# Fitting an antibody to a lysozyme inhibitor domain

How does an antibody grip a loop with almost no side chains to hold? This site on a C-type lysozyme inhibitor domain-containing protein centers on a stretch of serine and glycine, with hydrophobic patches and charged residues around it.

Target sequence: MTKPILAAVLATALLAPTASHAVETSLQIQLGAQSDFERRTMVYDCATEAPVTVTYINAAPNFLALVPIAEQPEPLIFVSLISGSGVRYASGQWIWWSKGAEASLYDATLGEDAEPVLACSEVNNTP

Starting antibody Fv: VH: QVQLVQSGAEVKKPGASVKVSCKASGYTFTDDVTHWVRQAPGQGLEWIGYIYDGNGSTYYNQKFKNRVTMTRDTSTSTAYMELSRLRSEDTAVYYCARPDPSAGPFSDGFAIWGQGTTLTVSS VL: DIQMTQSPSSLSASVGDRVTITCKASQSVSKYNVNYLNWYQQKPGKAPKLLIYAASRLASGVPSRFSGSGSGTDFTLTISPVQAEDFATYYCQQTSDPPWTFGAGTKLELK

Computed backbone of the complex, before any changes:
């Protein structure tokens, strides 16, 4: 009496590597129940290698700017401040100031006589 | 050369509303804020608020928040200030003012002024 | 609200004099290393004219006989030498914290 030997089927594991991803974080903010929301994208020439793209979120009374900052993987969220001239936005030590087609990035720790870290003009050729 | 030209004098009764206009020229209207300031007879200056003419964001002096509305019409380069539920104490000259076009983010001086609009509130 | 106190309320001077007007804020008007303090000149029946911004910077077209100084809570406008066209009322203004407030004014009169 020969006992049947069960052949073990060696399942070949899929060699597709599981990609190791950083955990993505998102934040959903309720800005209001109404349709006063405006999203405006502006492209600036800041004398850098690439243009700087800033997204403005106008959802009265909330006014934000998403500004790319060097060495940051994602744009920083800037919140509007009262300003007697133009629009001033802040994120930590950074001040993003916009006035018409021009914008500037300031390091608020440097004082009133400091030059802007970036001096920018809208890349916009009027048709 | 930047100019601000305001609407003419107004006479109102208590409880009415007034809307003052401020037309800008010689400057791109949407580039900056328009401030509103008033001066009662023989008195100093009182800031009412501002509107950023590019996106319509406003800041009101809390004293006026429930009675003032600032708007703008970008097609006519005109800012507006409406004051409601008028009282005799609202009798004043009302000015619009703007910063210098070359002003930076840390310079808030009101460099350009309209000629003023006289409001008289009397019964 | 930040109260702005000007001294004196009025003064008399002759052409050629050196005049000093002070402005005191009830709390600091400095933010981001900037003094949010402006000076204006106003003549009767006219709109104010900006003289000084950021405490010490001359506005466009303003003569160098006007100068501003100070920081924090204490500020000074100096006119030297006084000219005939300088007889007017002068206002300080803070733009640090809303509501943005003006001083009550200093009237400069011919002696």
């Amino acid at each position: 009496m020969t006992k049947p030997i069960l052949a073990a089927v060696l399942a070949t594991a899929l060699l597709a590597p599981t990609a190791s991803h950083a955990v993505e974080t998102s934040l959903q903010i309720q800005l209001g129940a109404q349709s006063d929301f405006e999203r405006r994208t502006m492209v600036y020439d800041c004398a850098t290698e690439a243009p700087v793209t800033v997204t403005y979120i106008n959802a009265a009374p909330n006014f934000l700017a998403l500004v790319p900052i060097a060495e940051q993987p994602e744009p920083l969220i800037f919140v509007s401040l009262i300003s007697g001239s133009g629009v001033r936005y802040a994120s930590g030590q950074w001040i993003w100031w916009s006035k018409g087609a021009e914008a500037s990035l300031y390091d608020a720790t440097l004082g009133e006589d400091a030059e802007p870290v970036l001096a920018c003009s809208e890349v916009n050729n009027t048709p | 050369q930047v100019q601000l030209v305001q609407s003419g004098a107004e006479v109102k009764k208590p409880g009415a509303s007034v809307k003052v206009s401020c037309k800008a020229s010689g400057y791109t209207f949407t580039d900056d804020v328009t401030h509103w300031v008033r001066q009662a007879p023989g008195q100093g200056l009182e800031w009412i608020g501002y509107i950023y003419d590019g996106n319509g964001s406003t800041y009101y002096n809390q004293k006026f928040k429930n009675r003032v509305t600032m708007t703008r019409d970008t097609s006519t380069s005109t800012a507006y200030m409406e004051l409601s539920r008028l009282r005799s104490e609202d009798t004043a000259v009302y000015y619009c003012a703007r910063p210098d076009p070359s002003a930076g983010p840390f310079s808030d001086g009101f460099a350009i002024w309209g000629q003023g609009t006289t409001l008289t509130v009397s019964s | 609200d930040i109260q702005m106190t000007q001294s004196p309320s009025s003064l008399s001077a002759s052409v050629g004099d050196r005049v000093t007007i002070t402005c005191k804020a009830s709390q600091s008007v400095s933010k981001y290393n900037v003094n949010y303090l402006n000076w204006y000149q106003q003549k009767p029946g006219k709109a104010p004219k900006l003289l000084i911004y950021a405490a010490s910077r001359l506005a466009s077209g303003v003569p160098s006989r006007f100068s501003g100084s100070g920081s924090g809570t204490d500020f000074t406008l100096t006119i030297s030498p006084v000219q005939a066209e300088d007889f007017a009322t002068y206002y300080c203004q803070q733009t640090s914290d809303p509501p943005w407030t003006f001083g009550a004014g200093t009237k400069l009169e011919l002696k």

All structures and outcomes here come from computation, and no affinity has been measured. Numbering is sequential along each chain, and antibody residues are marked heavy or light. Each step makes replacements in the reference, the best design so far, and is compared with it.

## 1. Heavy S57M

Heavy S57M is computed to be favorable and enters the reference. In CDR-H2, the serine touches target Phe63, while methionine also reaches target Val87. The added nonpolar contact plausibly helps in this setting.

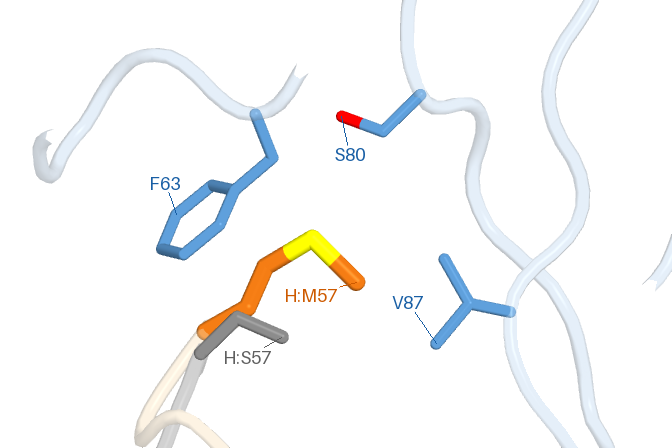
Heavy S57M near target Phe63, Ser80 and Val87, with the old side chain gray, the new one orange and target residues blue. Each close-up shows one of several predicted models, with close polar atoms joined by dashes; a bond that most other predictions lack is treated as absent in the text.

## 2. Heavy Y50V and light Y36W

Predicted affinity is higher with heavy Y50V and light Y36W, and both carry forward. Heavy Val50 only grazes target Ile82, giving up tyrosine's packing and its hydrogen bond to the target Ser83 backbone. Heavy His35 and Tyr52 bond there instead. Meanwhile, the broader light Trp36 rests against target Arg88, which tyrosine scarcely reaches. Either replacement could contribute.

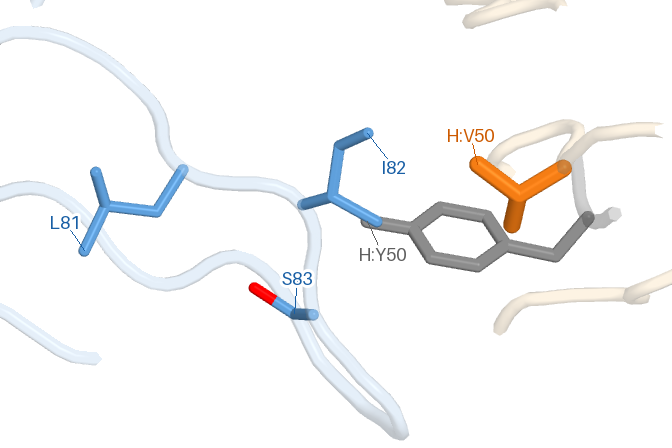
Heavy Y50V beside target Leu81, Ile82 and Ser83.

## 3. Heavy Y52F and A103D

Heavy Y52F with A103D scores below the reference. Phenylalanine stays against target Val87 but lacks the hydroxyl that bonds to the backbone of target Leu81 and Ser83. Heavy Asp103 brings a charge near target Trp97 without forming a salt bridge. Their effects cannot be separated.

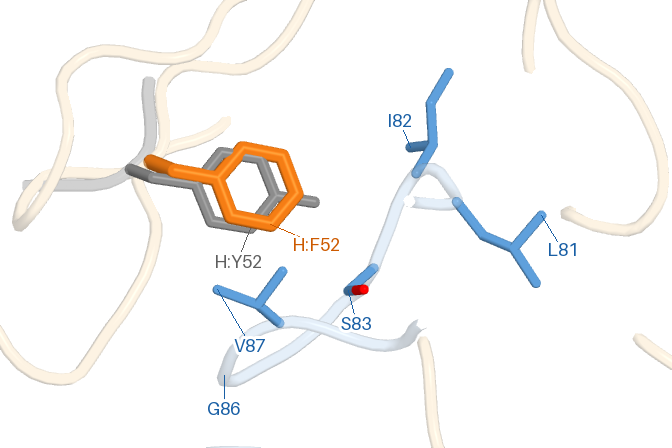
Heavy Y52F with target Leu81, Ser83 and Val87.

## 4. Heavy V50Y

Restoring tyrosine through heavy V50Y lowers predicted affinity. The ring regains its contacts with target Ile82 and Ser83, but the pose shifts, and heavy His35 and Tyr52 lose their bonds to the target Ser83 backbone. Valine apparently lets its neighbors engage the loop better.

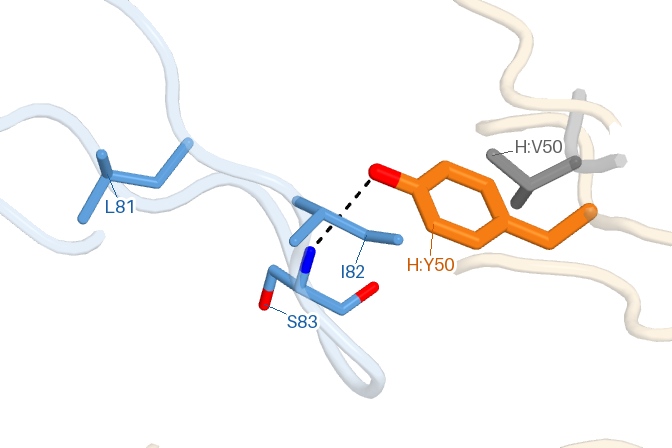
Heavy V50Y beside target Leu81, Ile82 and Ser83.

## 5. Heavy P105S and light P98L

Heavy P105S with light P98L is computed to be strongly unfavorable. Heavy Ser105 still meets target Arg88, Trp97 and Tyr106, and light Leu98 still meets target Ile82, although heavy Trp47 loses contact with that isoleucine. The contacts hardly explain so large a drop; lost proline rigidity may matter.

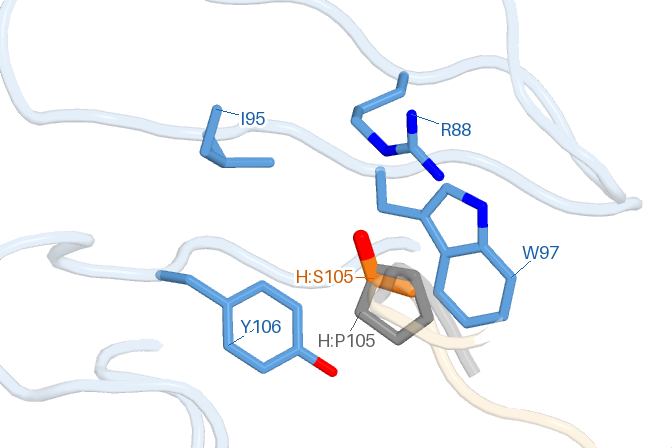
Heavy P105S with target Arg88, Trp97 and Tyr106.

## 6. Heavy D31W

Heavy D31W scores below the reference. Both residues lie against target Gly100, so the contacts offer no clear cause. The indole finds no new partner, and removing a negative charge near target Lys99 may be costly.

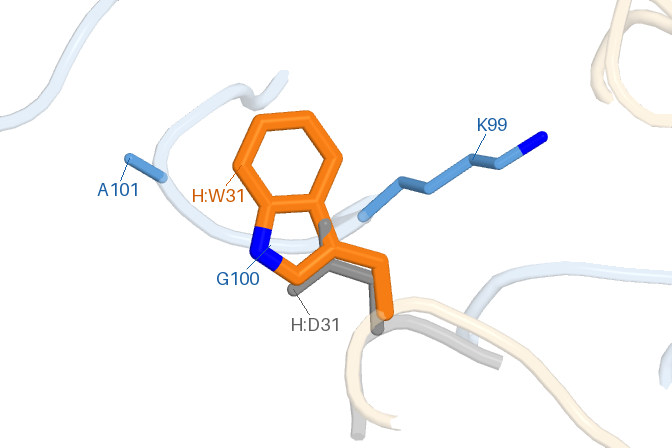
Heavy D31W near target Lys99, Gly100 and Ala101.

## 7. Heavy Y52H and light Y32F

Heavy Y52H with light Y32F leaves predicted affinity about the same, and the reference stands. Heavy His52 keeps contact with target Val87 but loses tyrosine's bonds to the target backbone, suggesting these are dispensable. Light Phe32 covers target Leu81, Ala90, Ile95 and Ala108 as tyrosine does, so this nonpolar patch seems to need no hydroxyl.

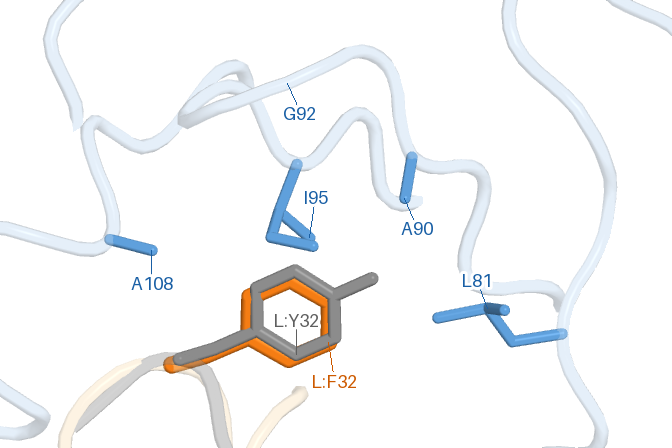
Light Y32F with target Leu81, Ala90, Ile95 and Ala108.

## 8. Heavy P105K and light Y32F

Predicted affinity is lower with heavy P105K and light Y32F. Both positions keep their contacts, and lysine even adds a hydrogen bond to the target Glu112 backbone. Since light Y32F appears tolerated in step 7, suspicion falls on losing the proline, whose ring may hold CDR-H3 in shape.

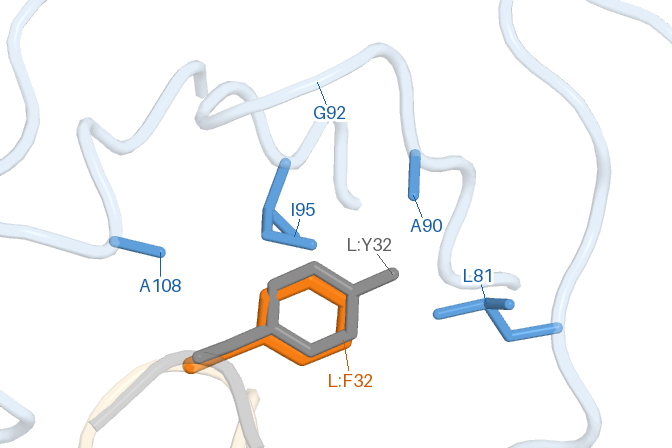
Light Y32F near target Leu81, Ala90, Gly92, Ile95 and Ala108.

## 9. Heavy S102G and F106L

Heavy S102G and F106L together are computed to be unfavorable. Leucine retains contact with target Glu112 but loses phenylalanine's aromatic partner, target Tyr106. Glycine, replacing a serine with no stable contact, just brushes target Lys99. Lost ring packing or a looser loop could be responsible.

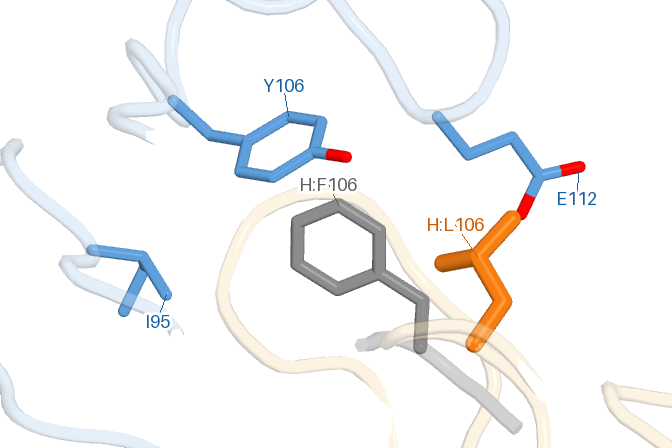
Heavy F106L with target Ile95, Tyr106 and Glu112.

## 10. Heavy D32F and light P98K

Heavy D32F with light P98K scores far below the reference. Heavy Asp32 normally forms a salt bridge with target Lys99 and bonds to the target Gly86 backbone, while light Pro98 sits against target Ile82. The variant cannot be placed reliably, so its contacts are unknown. Removing a paired charge or adding one beside a hydrophobic residue might each hurt.

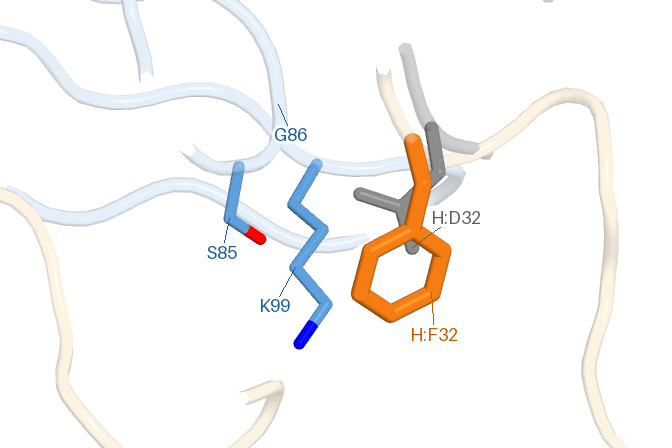
The site of heavy D32F with target Ser85, Gly86 and Lys99.

## 11. Heavy D31Y and Y59I

Predicted affinity falls sharply with heavy D31Y and Y59I. In the reference, heavy Asp31 touches target Gly100, while heavy Tyr59 bonds to target Ser80 and leans on target Ile82. An isoleucine side chain cannot make that hydrogen bond, but without a trustworthy model of this complex the cause stays uncertain.

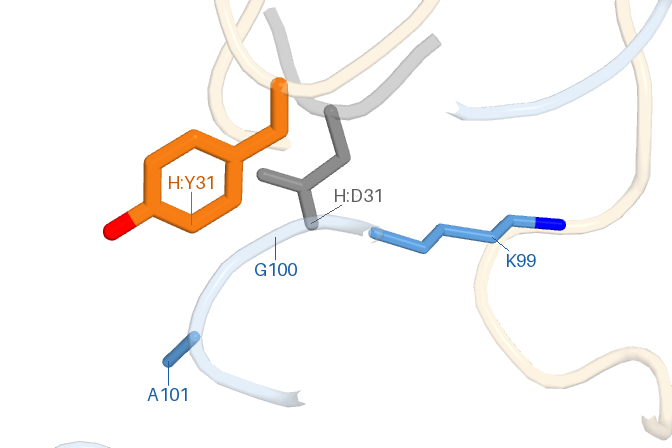
The site of heavy D31Y with target Lys99, Gly100 and Ala101.

## 12. Heavy V33S and P99V

Heavy V33S with P99V scores above the reference and takes its place. Like their predecessors, heavy Ser33 skims the serine-glycine loop and heavy Val99 rests on target Gly84 and Ser85. Elsewhere, heavy Met57 settles against target Val87, and heavy Arg98 no longer lies close to target Lys99, which may ease repulsion between positive charges.

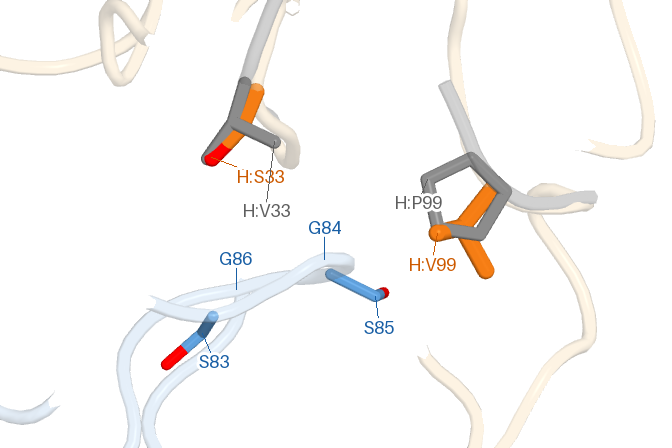
Heavy V33S and P99V along target Ser83, Gly84, Ser85 and Gly86.

## 13. Heavy A103W and G104Y

Heavy A103W and G104Y give a much lower predicted affinity. The original small residues make only glancing contacts, whereas tryptophan spreads over target Trp97, Lys99, Glu102 and Ala103, and tyrosine bonds to the target Glu112 backbone. However, hydrogen bonds from heavy Pro101 to target Lys99 and from light Asn33 to target Thr109 disappear. The added bulk may unseat the antibody loops.

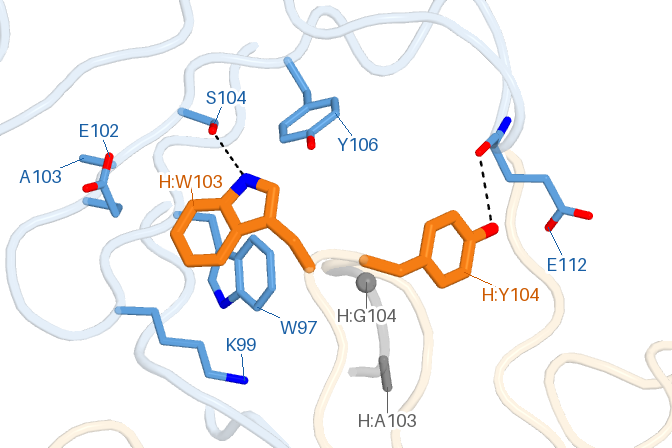
Heavy A103W and G104Y near target Trp97, Lys99 and Glu112, with the old binder laid onto the new pose.

## 14. Heavy Y52H and M57N

Heavy Y52H with M57N is computed to be favorable, and both join the reference. Histidine keeps target Val87 but releases target Gly86; asparagine keeps target Phe63 but releases target Val87. The benefit may come from neighbors: heavy Ser33 gains a backbone-to-backbone hydrogen bond with target Gly84, and heavy Asn55 reaches target Phe63.

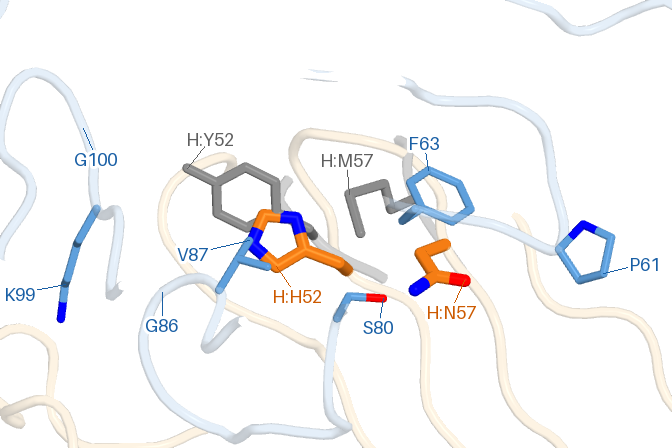
Heavy Y52H and M57N with target Phe63, Gly86 and Val87.

## 15. Heavy D32Y and S102D

Heavy D32Y with S102D scores about level with the reference and is not kept. Tyrosine gives up aspartate's salt bridge and backbone bond, but lies against target Ser85 and Lys99 and hydrogen-bonds to the lysine, which may compensate. Heavy Asp102 loses serine's faint contact with target Lys99.

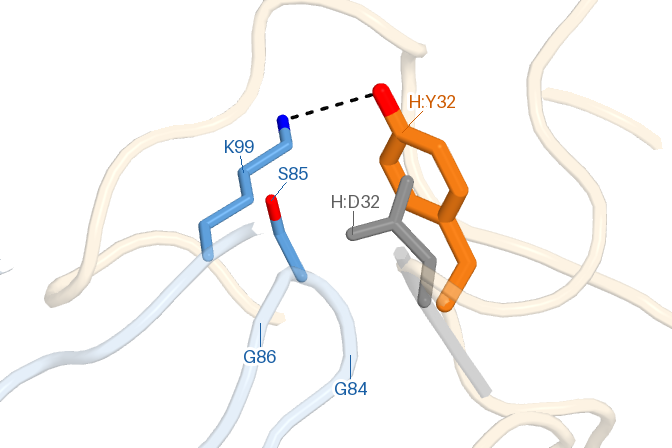
Heavy D32Y near target Ser85, Gly86 and Lys99.

## 16. Heavy S102D and G104K

Heavy S102D with G104K is computed to be roughly neutral, so the reference stays. Heavy Asp102 again finds no lasting partner. Heavy Lys104 loses glycine's backbone bond to target Ser85 and only grazes that residue and target Trp97. Heavy Phe106 trades target Glu112 for Ile95. With other backbone bonds also lost, the contacts do not readily explain the tie.

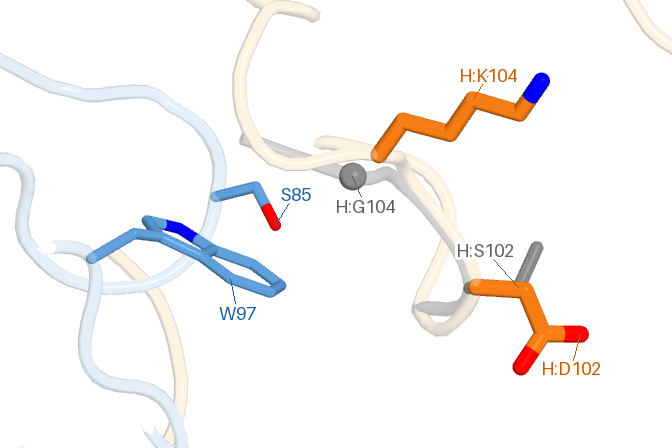
Heavy G104K and S102D with target Ser85 and Trp97.

## What the target favors

The best design comes from step 14 and scores far above the start, with a confidently predicted interface. It carries heavy V33S, Y50V, Y52H, S57N and P99V, plus light Y36W.

Final sequence: VH: QVQLVQSGAEVKKPGASVKVSCKASGYTFTDDSTHWVRQAPGQGLEWIGVIHDGNGNTYYNQKFKNRVTMTRDTSTSTAYMELSRLRSEDTAVYYCARVDPSAGPFSDGFAIWGQGTTLTVSS VL: DIQMTQSPSSLSASVGDRVTITCKASQSVSKYNVNWLNWYQQKPGKAPKLLIYAASRLASGVPSRFSGSGSGTDFTLTISPVQAEDFATYYCQQTSDPPWTFGAGTKLELK

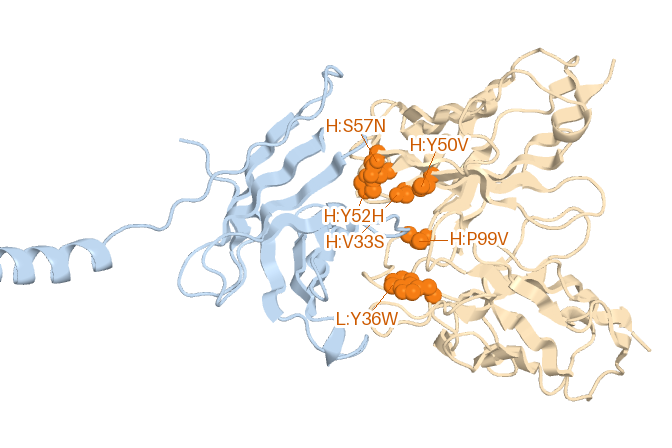
The final complex, with the target pale blue, the binder pale orange and side chains differing from the start as orange spheres.

The predictions favor holding the target's Ser83 to Gly86 loop largely by its backbone, through polar heavy Asp32, Ser33 and Asp108. Nearby, compact valine is preferred to tyrosine at heavy position 50. Heavy Ser33 with Val99, and heavy His52 with Asn57, are favored as pairs.

Around the loop, the favored designs supply rings: heavy Pro105 and Phe106 against target Tyr106, heavy Tyr59 and light Pro98 and Trp100 against target Ile82, light Trp36 against target Arg88, and an aromatic at light position 32 on the nonpolar patch. Charges are complemented, with heavy Asp108 facing target Arg88 and light Arg57 facing target Glu112 and Asp113. Target Lys99 appears to accept either aspartate or a hydrogen-bonding tyrosine at heavy position 32.

The predictions discourage large aromatics at heavy position 31 or at heavy 103 and 104 together, and replacing heavy Pro105 or light Pro98, though most of that evidence comes from paired replacements. Overall, they favor side chains that leave their neighbors room to hydrogen-bond with the target.